# Fitting a minibinder to an ABM domain surface

How can a small helical protein complement a surface that is part helix, part β-strand, and mixes hydrophobic side chains with lysines and arginines? That is the problem posed by this site on an ABM domain-containing protein from Bacillaceae. Covering nonpolar surface is generally favorable, but any charge or backbone group taken out of water along the way needs a new partner.

Target sequence: MFVNQVIFEGAVDAQDKIINKVKHTMEELTDVAGLHSAECWNKDTKKSDTVAYAIVTKWDQKADFVAWISRESHVAEHRAMRKEKKDKDQAPVMTKTLLQYEEASFA

Starting binder, 77 residues: QDFPFSEAEDPEEVLAAFYAELRRMGASTRTRARYYDALMALLERLQGKLSEEEIIARLAEEANRLLRRFRRRKAAQ

Predicted structure:
Amino acid sequence: MFVNQVIFEGAVDAQDKIINKVKHTMEELTDVAGLHSAECWNKDTKKSDTVAYAIVTKWDQKADFVAWISRESHVAEHRAMRKEKKDKDQAPVMTKTLLQYEEASFA
Amino acid sequence: QDFPFSEAEDPEEVLAAFYAELRRMGASTRTRARYYDALMALLERLQGKLSEEEIIARLAEEANRLLRRFRRRKAAQ
């Protein structure tokens, strides 16, 4: 089992954009080969002026996750959307943190 | 010879493109996983310390260094 966690974090006044990104990502995680489960969590940021959401996905194998993120349609869609926004010279409204885990084993 | 990873919009795209390029070059599943882990380890060290653009640039540079290493090893076989 392999786990990927992505955390989307930003200011509370960008909350709607962050929630929309999270919803769209959860929709992309429908009927995915090798996906065991997908969970969305509201992360406690310890500050009332920030919001954060984590998407935690569990996969049968790391290769299944990497195949999902490297699909041509997925990469092309994200590149086009982000490039258009950056060409308008705007600072990012959210940040993205990636954490990855393998199943722990103890002797 | 360098692949244009700098066109990526975020660090995750660099990792995905790097893995796909290794697969296209005929790298085994074990080799792809090992090289991916090296690049992911770099990302983990840089997250929260550098801007997203700086992280993409650093990952792109390392990805191309690893691709050149793979090409050299394959040519020596």

All structures and binding outcomes described here come from computation, not measurement.

In the starting model, the binder's first helix sets Ala16 against target Ile69 and Ser70, and Tyr19 against target Val66. Its second helix and the following loop reach target Thr97, Leu98 and Gln100, while acidic binder residues pair with target Lys62, Arg79 and Lys96. Each step makes one mutation in the best design so far, called the incumbent, and is judged against it.

## Step 1: Ala16→Leu

Ala16→Leu, in the binder's first helix, ranks lower than the starting design. Alanine's methyl group rests on target Ile69 and Ser70, whereas the leucine variant cannot be placed on the target with confidence. The helix may sit too close to allow a larger side chain. Alanine stays.

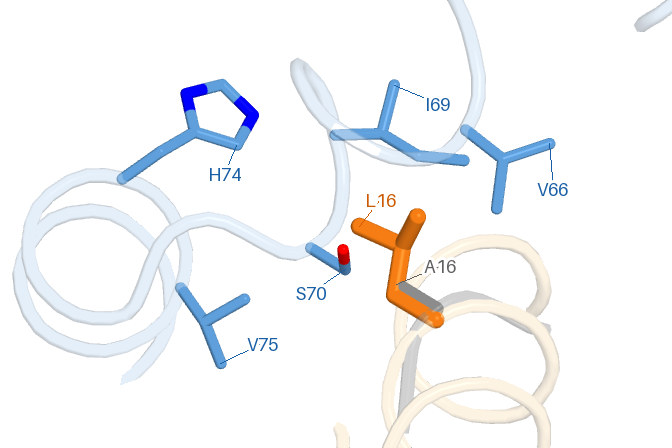
Ala16→Leu laid onto the earlier design's pose, with the old side chain in gray, the new one in orange, and target residues including Val66, Ile69 and Ser70 in blue. In every panel, a dashed line is a polar contact in that particular model; the text counts only contacts that most of the models share.

## Step 2: Leu43→Phe

In the second helix, Leu43→Phe is predicted to diminish binding and is dropped. Binder Leu43 meets target Leu98 in a simple aliphatic contact. Phenylalanine is also hydrophobic, yet it gives no reliable bound arrangement, which suggests that shape matters here as well.

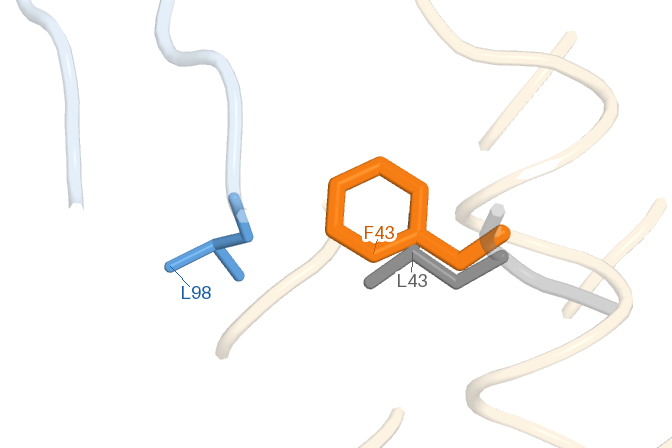
Leu43→Phe beside target Leu98.

## Step 3: Gln47→Met

The loop mutation Gln47→Met ranks lower. Glutamine lies against target Thr97 and Leu98 and hydrogen-bonds to the backbone of Leu98. Methionine has similar reach but no amide, which may be why the variant's position on the target becomes uncertain. The incumbent is unchanged.

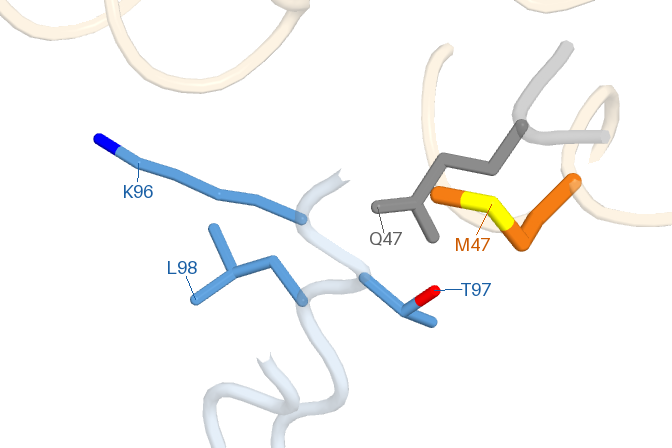
Gln47→Met with target Lys96, Thr97 and Leu98.

## Step 4: Ser6→Glu

Ser6→Glu leaves the ranking about where it was, so serine is retained. Neither side chain holds a steady contact with the target from this N-terminal loop. Elsewhere, binder Glu52 comes to rest on target Thr95, with no evident benefit.

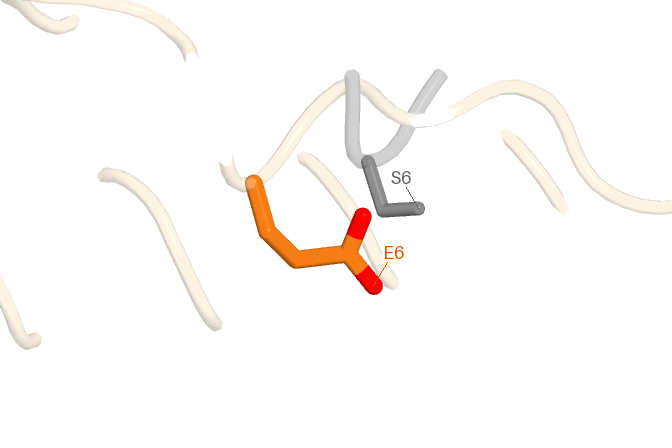
Ser6→Glu, with no target residue near enough to be drawn.

## Step 5: Glu12→Phe

With Glu12→Phe in the first helix, the design ranks lower. Glutamate forms a salt bridge with target Lys96 while leaning on target Leu98. An aromatic ring could in principle cover the leucine, but it cannot supply the negative charge, and no convincing complex emerges. Glu12 is kept.

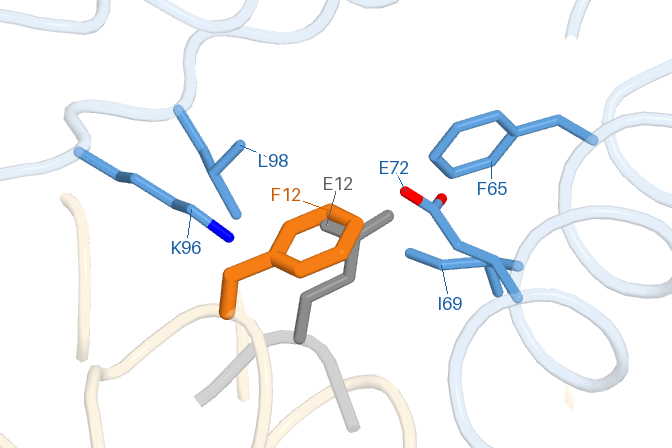
Glu12→Phe among target Phe65, Ile69, Glu72, Lys96 and Leu98.

## Step 6: Ala16→Phe

Ala16→Phe is predicted to diminish binding and is set aside. The close fit of alanine against target Ile69 and Ser70 again gives way to an uncertain placement. An aliphatic and an aromatic replacement have now fared alike, pointing to bulk as the likely problem.

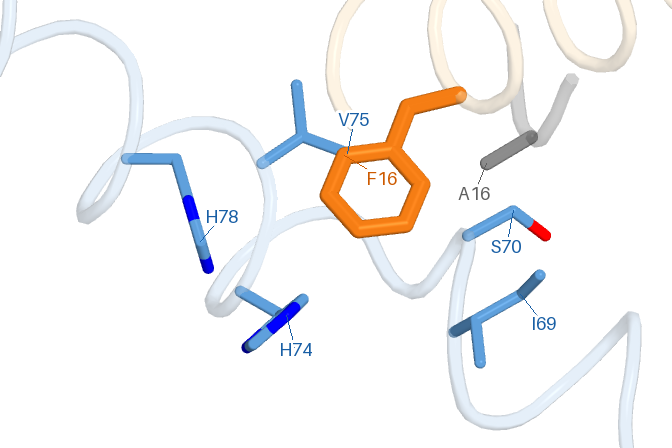
Ala16→Phe near target Ile69, Ser70, His74, Val75 and His78.

## Step 7: Gln47→Trp

Gln47→Trp ranks below the incumbent, which is still the starting design. Glutamine's contacts with target Thr97 and Leu98 are replaced by no dependable binding mode. Taken with the methionine result, this suggests that the strand is better served by a slim amide that bonds to its backbone than by more hydrophobic surface.

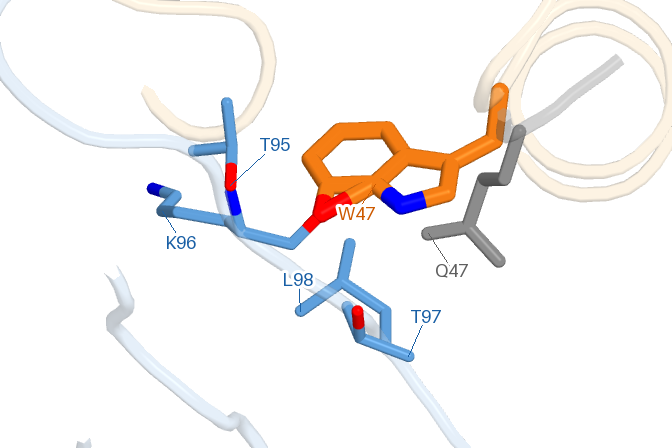
Gln47→Trp alongside target Thr95, Lys96, Thr97 and Leu98.

## Step 8: Ala16→Gly

Ala16→Gly ranks higher and becomes the incumbent. Where alanine presses on target Ile69 and Ser70, glycine only grazes them, so added contact at this position does not explain the gain. Glycine usually costs some helix stability, but removing the methyl group may let the two surfaces settle together more comfortably.

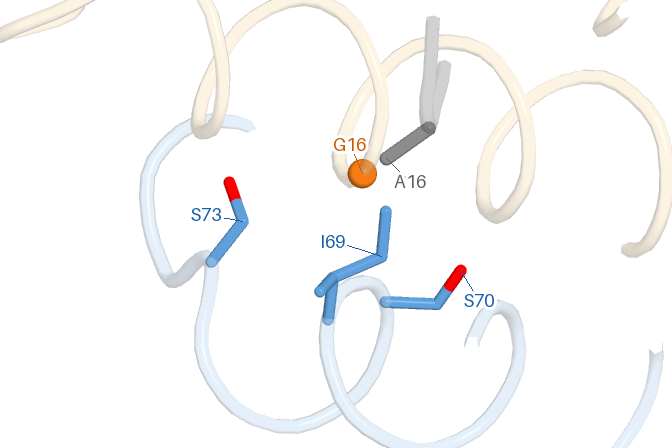
Ala16→Gly facing target Ile69, Ser70 and Ser73.

## Step 9: Leu43→Glu

Made in the Gly16 design, Leu43→Glu ranks far lower and is discarded. Leucine's contact with target Leu98 is lost along with any trustworthy pose. A carboxylate facing a leucine would give up water and receive no polar partner in return, a plausible reason for so large a drop.

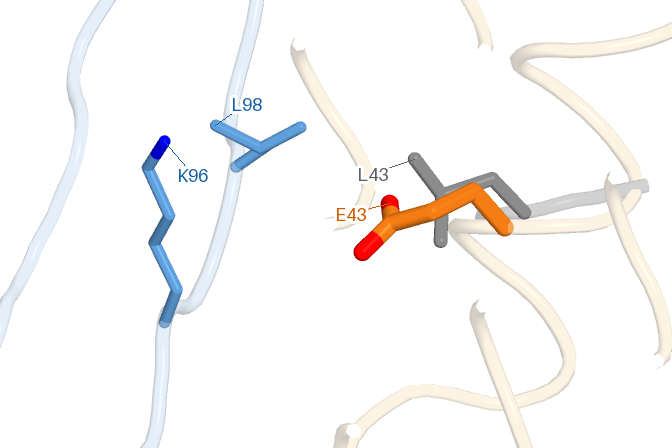
Leu43→Glu with target Lys96 and Leu98.

## Step 10: Gly16→Tyr

Gly16→Tyr is predicted to diminish binding sharply. Glycine just brushes target Ile69 and Ser70, while the tyrosine variant has no well-defined place on the target. Every enlargement tried at this position has lost ground, as expected if space is tight. Gly16 remains.

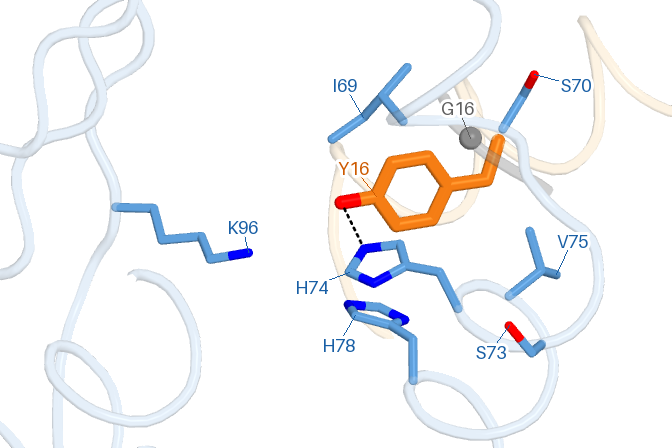
Gly16→Tyr amid target residues including Ile69, Ser70, His74 and His78.

## Step 11: Ala33→Leu

Ala33→Leu, in the second helix, is predicted to boost binding greatly. Alanine makes no lasting contact, but leucine reaches Lys62, Ala63 and Val66 on the target helix. These offer a nonpolar patch, since even lysine has a hydrocarbon stem, and covering it probably accounts for the gain.

The binder also shifts on the target, and its Tyr36 no longer lies against target Lys62. The new incumbent carries Ala16→Gly + Ala33→Leu.

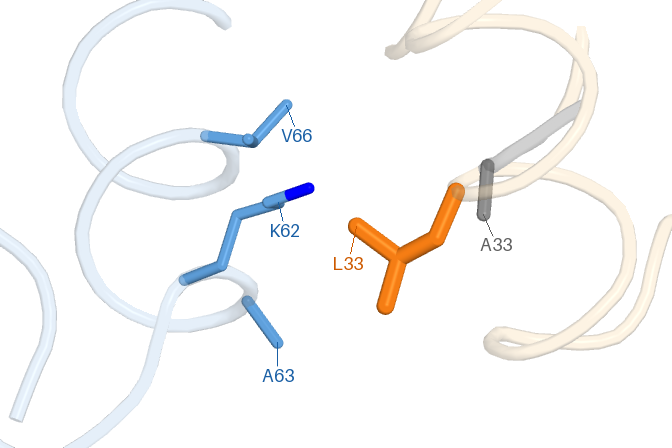
Ala33→Leu with target Lys62, Ala63 and Val66.

## Step 12: Tyr36→Arg

One helical turn along, Tyr36→Arg ranks far lower. Both side chains touch target Val66, but only tyrosine hydrogen-bonds to target Gln100. Binder Leu33 also loses target Lys62, although binder Met40 gains contact with target Leu98. Beyond the missing hydrogen bond, a positive charge may be unwelcome on this basic surface. Tyrosine is retained.

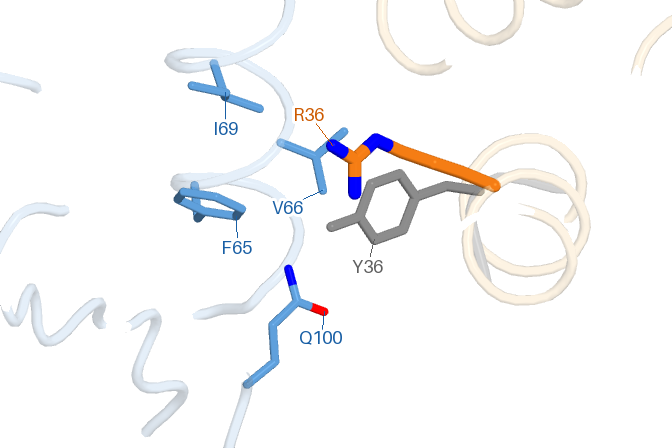
Tyr36→Arg near target Phe65, Val66, Ile69 and Gln100.

## Step 13: Glu52→Gln

In the third helix, Glu52→Gln ranks higher. Glutamate only skims target Met94, Thr95 and Lys96. Glutamine settles against Thr95 and hydrogen-bonds to the backbone of Met94 and Lys96. The likely advantage is that an amide can both donate and accept hydrogen bonds, whereas a carboxylate only accepts them.

Farther away, binder Phe3 now touches target Val75, and binder Arg23 hydrogen-bonds to the side chain and backbone of target Ser70. Gln52 joins Gly16 and Leu33 in the incumbent.

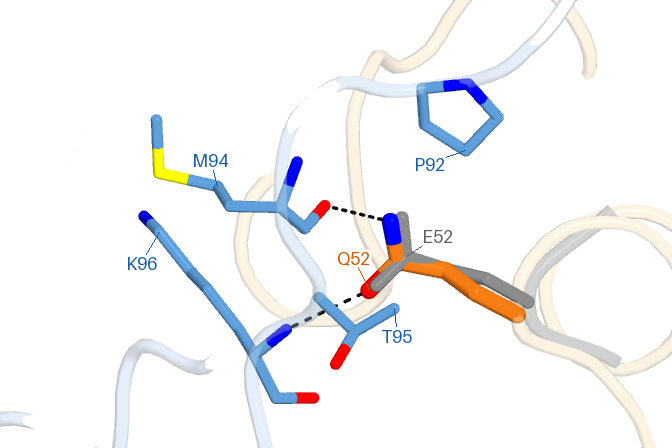
Glu52→Gln beside target Pro92, Met94, Thr95 and Lys96.

## Step 14: Gln52→Trp

Gln52→Trp is predicted to diminish binding substantially, so glutamine stays. The indole spreads over target Pro92, Met94, Thr95 and Lys96, but the backbone hydrogen bonds disappear. Binder Phe3, Arg23 and Leu43 also lose their respective contacts with target Val75, the Ser70 backbone and Leu98. Broader coverage appears to be a poor substitute for well-placed polar bonds here.

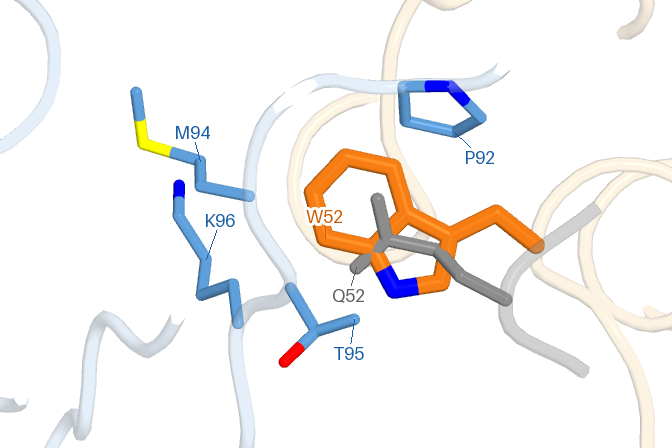
Gln52→Trp against target Pro92, Met94, Thr95 and Lys96.

## Step 15: Tyr36→Val

The Tyr36→Val variant ranks lower and is not adopted. Valine preserves the contact with target Val66 but cannot hydrogen-bond to target Gln100. Meanwhile binder Met40 picks up target Phe65, and binder Phe3 leaves target Val75. Both replacements of Tyr36 keep Val66 and lose Gln100, which suggests that tyrosine's hydroxyl, and the ring that positions it, are valuable.

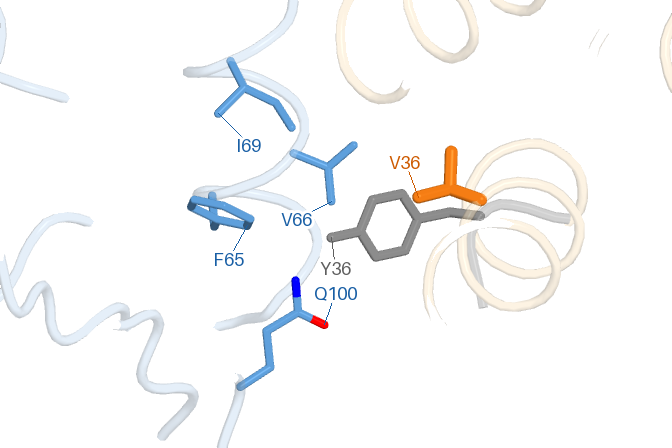
Tyr36→Val with target Phe65, Val66, Ile69 and Gln100.

## Step 16: Leu43→Gly

Leu43→Gly ranks below the incumbent. Without a side chain, the position no longer reaches target Leu98. Binder Phe3 also parts from target Val75, and binder Arg23 from the backbone of target Ser70. Leucine is kept, having outranked a larger, a charged and a smaller residue, so a medium aliphatic group seems to fit best.

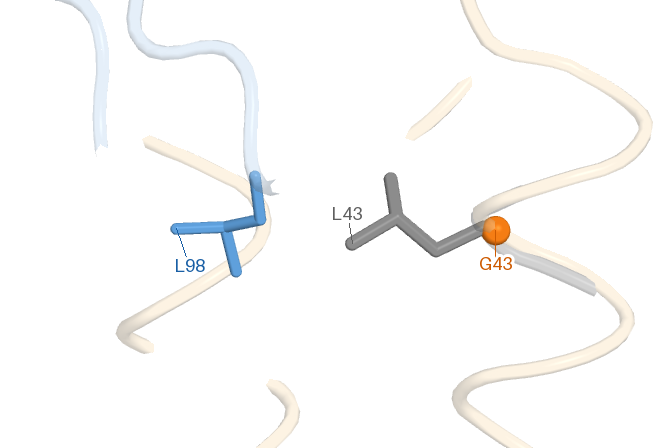
Leu43→Gly opposite target Leu98.

## Step 17: Asp37→Leu

Asp37→Leu, in the second helix, is predicted to diminish binding markedly. Leucine still touches target Lys62, but aspartate's salt bridge to it is gone, as is binder Phe3's contact with target Val75. With binder Leu33 already against this lysine, position 37 is probably more useful for answering its charge. Asp37 remains.

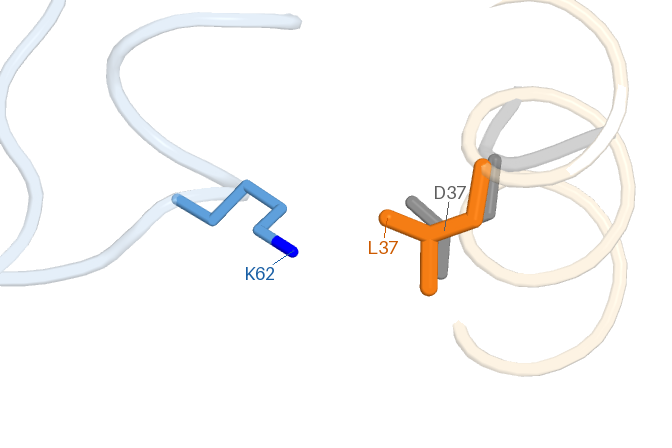
Asp37→Leu next to target Lys62.

## Step 18: Arg23→Thr

Arg23→Thr, in the first helix, ranks about level with the incumbent and does not replace it. Arginine's hydrogen bonds to target Ser70 vanish, threonine finds no steady partner, and binder Phe3 slips off target Val75. These contacts evidently add little, which suggests that the gain in step 13 comes mainly from Gln52's own interactions.

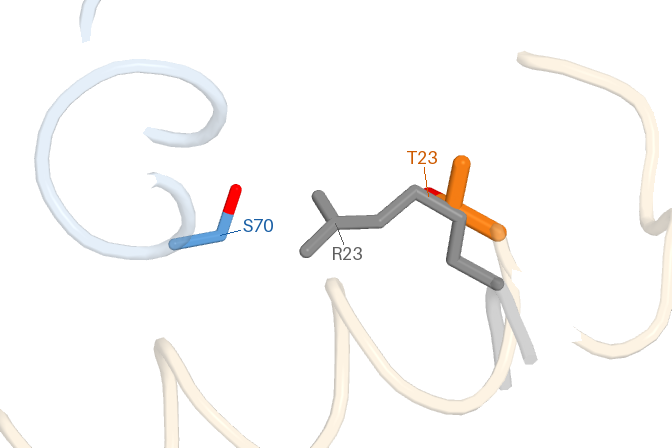
Arg23→Thr near target Ser70.

## Step 19: Glu13→Thr

Glu13→Thr, also in the first helix, ranks far lower and is rejected. Glu13 pairs with target Arg79 in the starting model, but in the incumbent it hydrogen-bonds to target His78 and forms a salt bridge with target Arg82. The threonine variant yields no credible bound structure. A short, neutral side chain presumably cannot serve these partners, and its β-branching may also disfavor the helix.

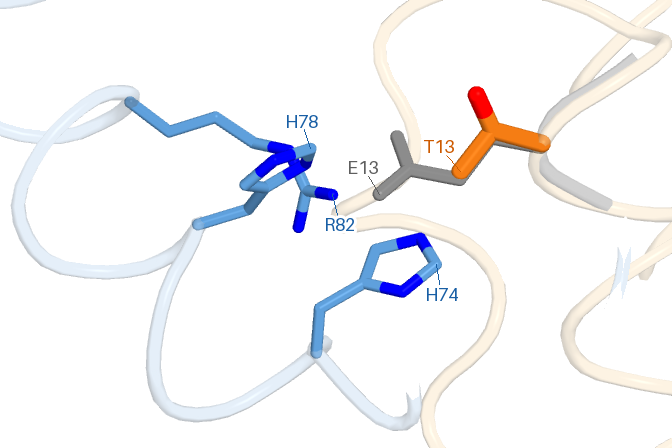
Glu13→Thr laid onto the earlier design's pose, with target His74, His78 and Arg82.

## The resulting design: Ala16→Gly + Ala33→Leu + Glu52→Gln

The best design overall is the incumbent established in step 13. It ranks far higher than the starting binder, and its interface is predicted with confidence.

Final sequence: QDFPFSEAEDPEEVLGAFYAELRRMGASTRTRLRYYDALMALLERLQGKLSQEEIIARLAEEANRLLRRFRRRKAAQ

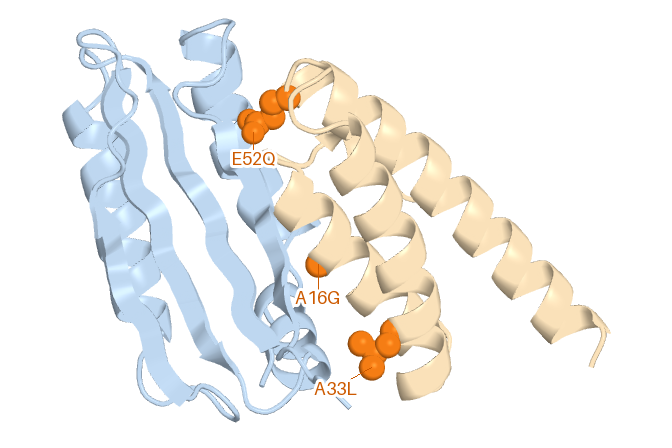
The whole final complex, with the target in pale blue, the binder in pale orange, and side chains that differ from the start as orange spheres.

## What this target wants from a binder

Against the target's helical face, the predictions favor side chains sized to the available space. Binder position 33 benefits from a leucine that reaches target Lys62, Ala63 and Val66, whereas position 16, opposite target Ile69 and Ser70, does best with glycine. Tyrosine at 36 links the helix to the sheet by touching target Val66 and bonding to target Gln100.

Along the strand, the predictions favor glutamines at binder positions 47 and 52, where they hydrogen-bond to the target backbone, and a leucine at 43 to meet target Leu98. They also favor acids facing the target's basic residues: binder Glu12 for Lys96, Glu13 for Arg82 and Asp37 for Lys62. Binder positions 6 and 23 appear tolerant, though each is tested with only one replacement.

The changes to avoid, on this computed evidence, are bulk at 16, arginine or valine at 36, a charge or a change of size at 43, and the exchange of those acids for neutral residues or those amides for hydrophobic ones. Added hydrophobic surface is predicted to help where it reaches nonpolar target surface without crowding the interface or displacing a polar partner.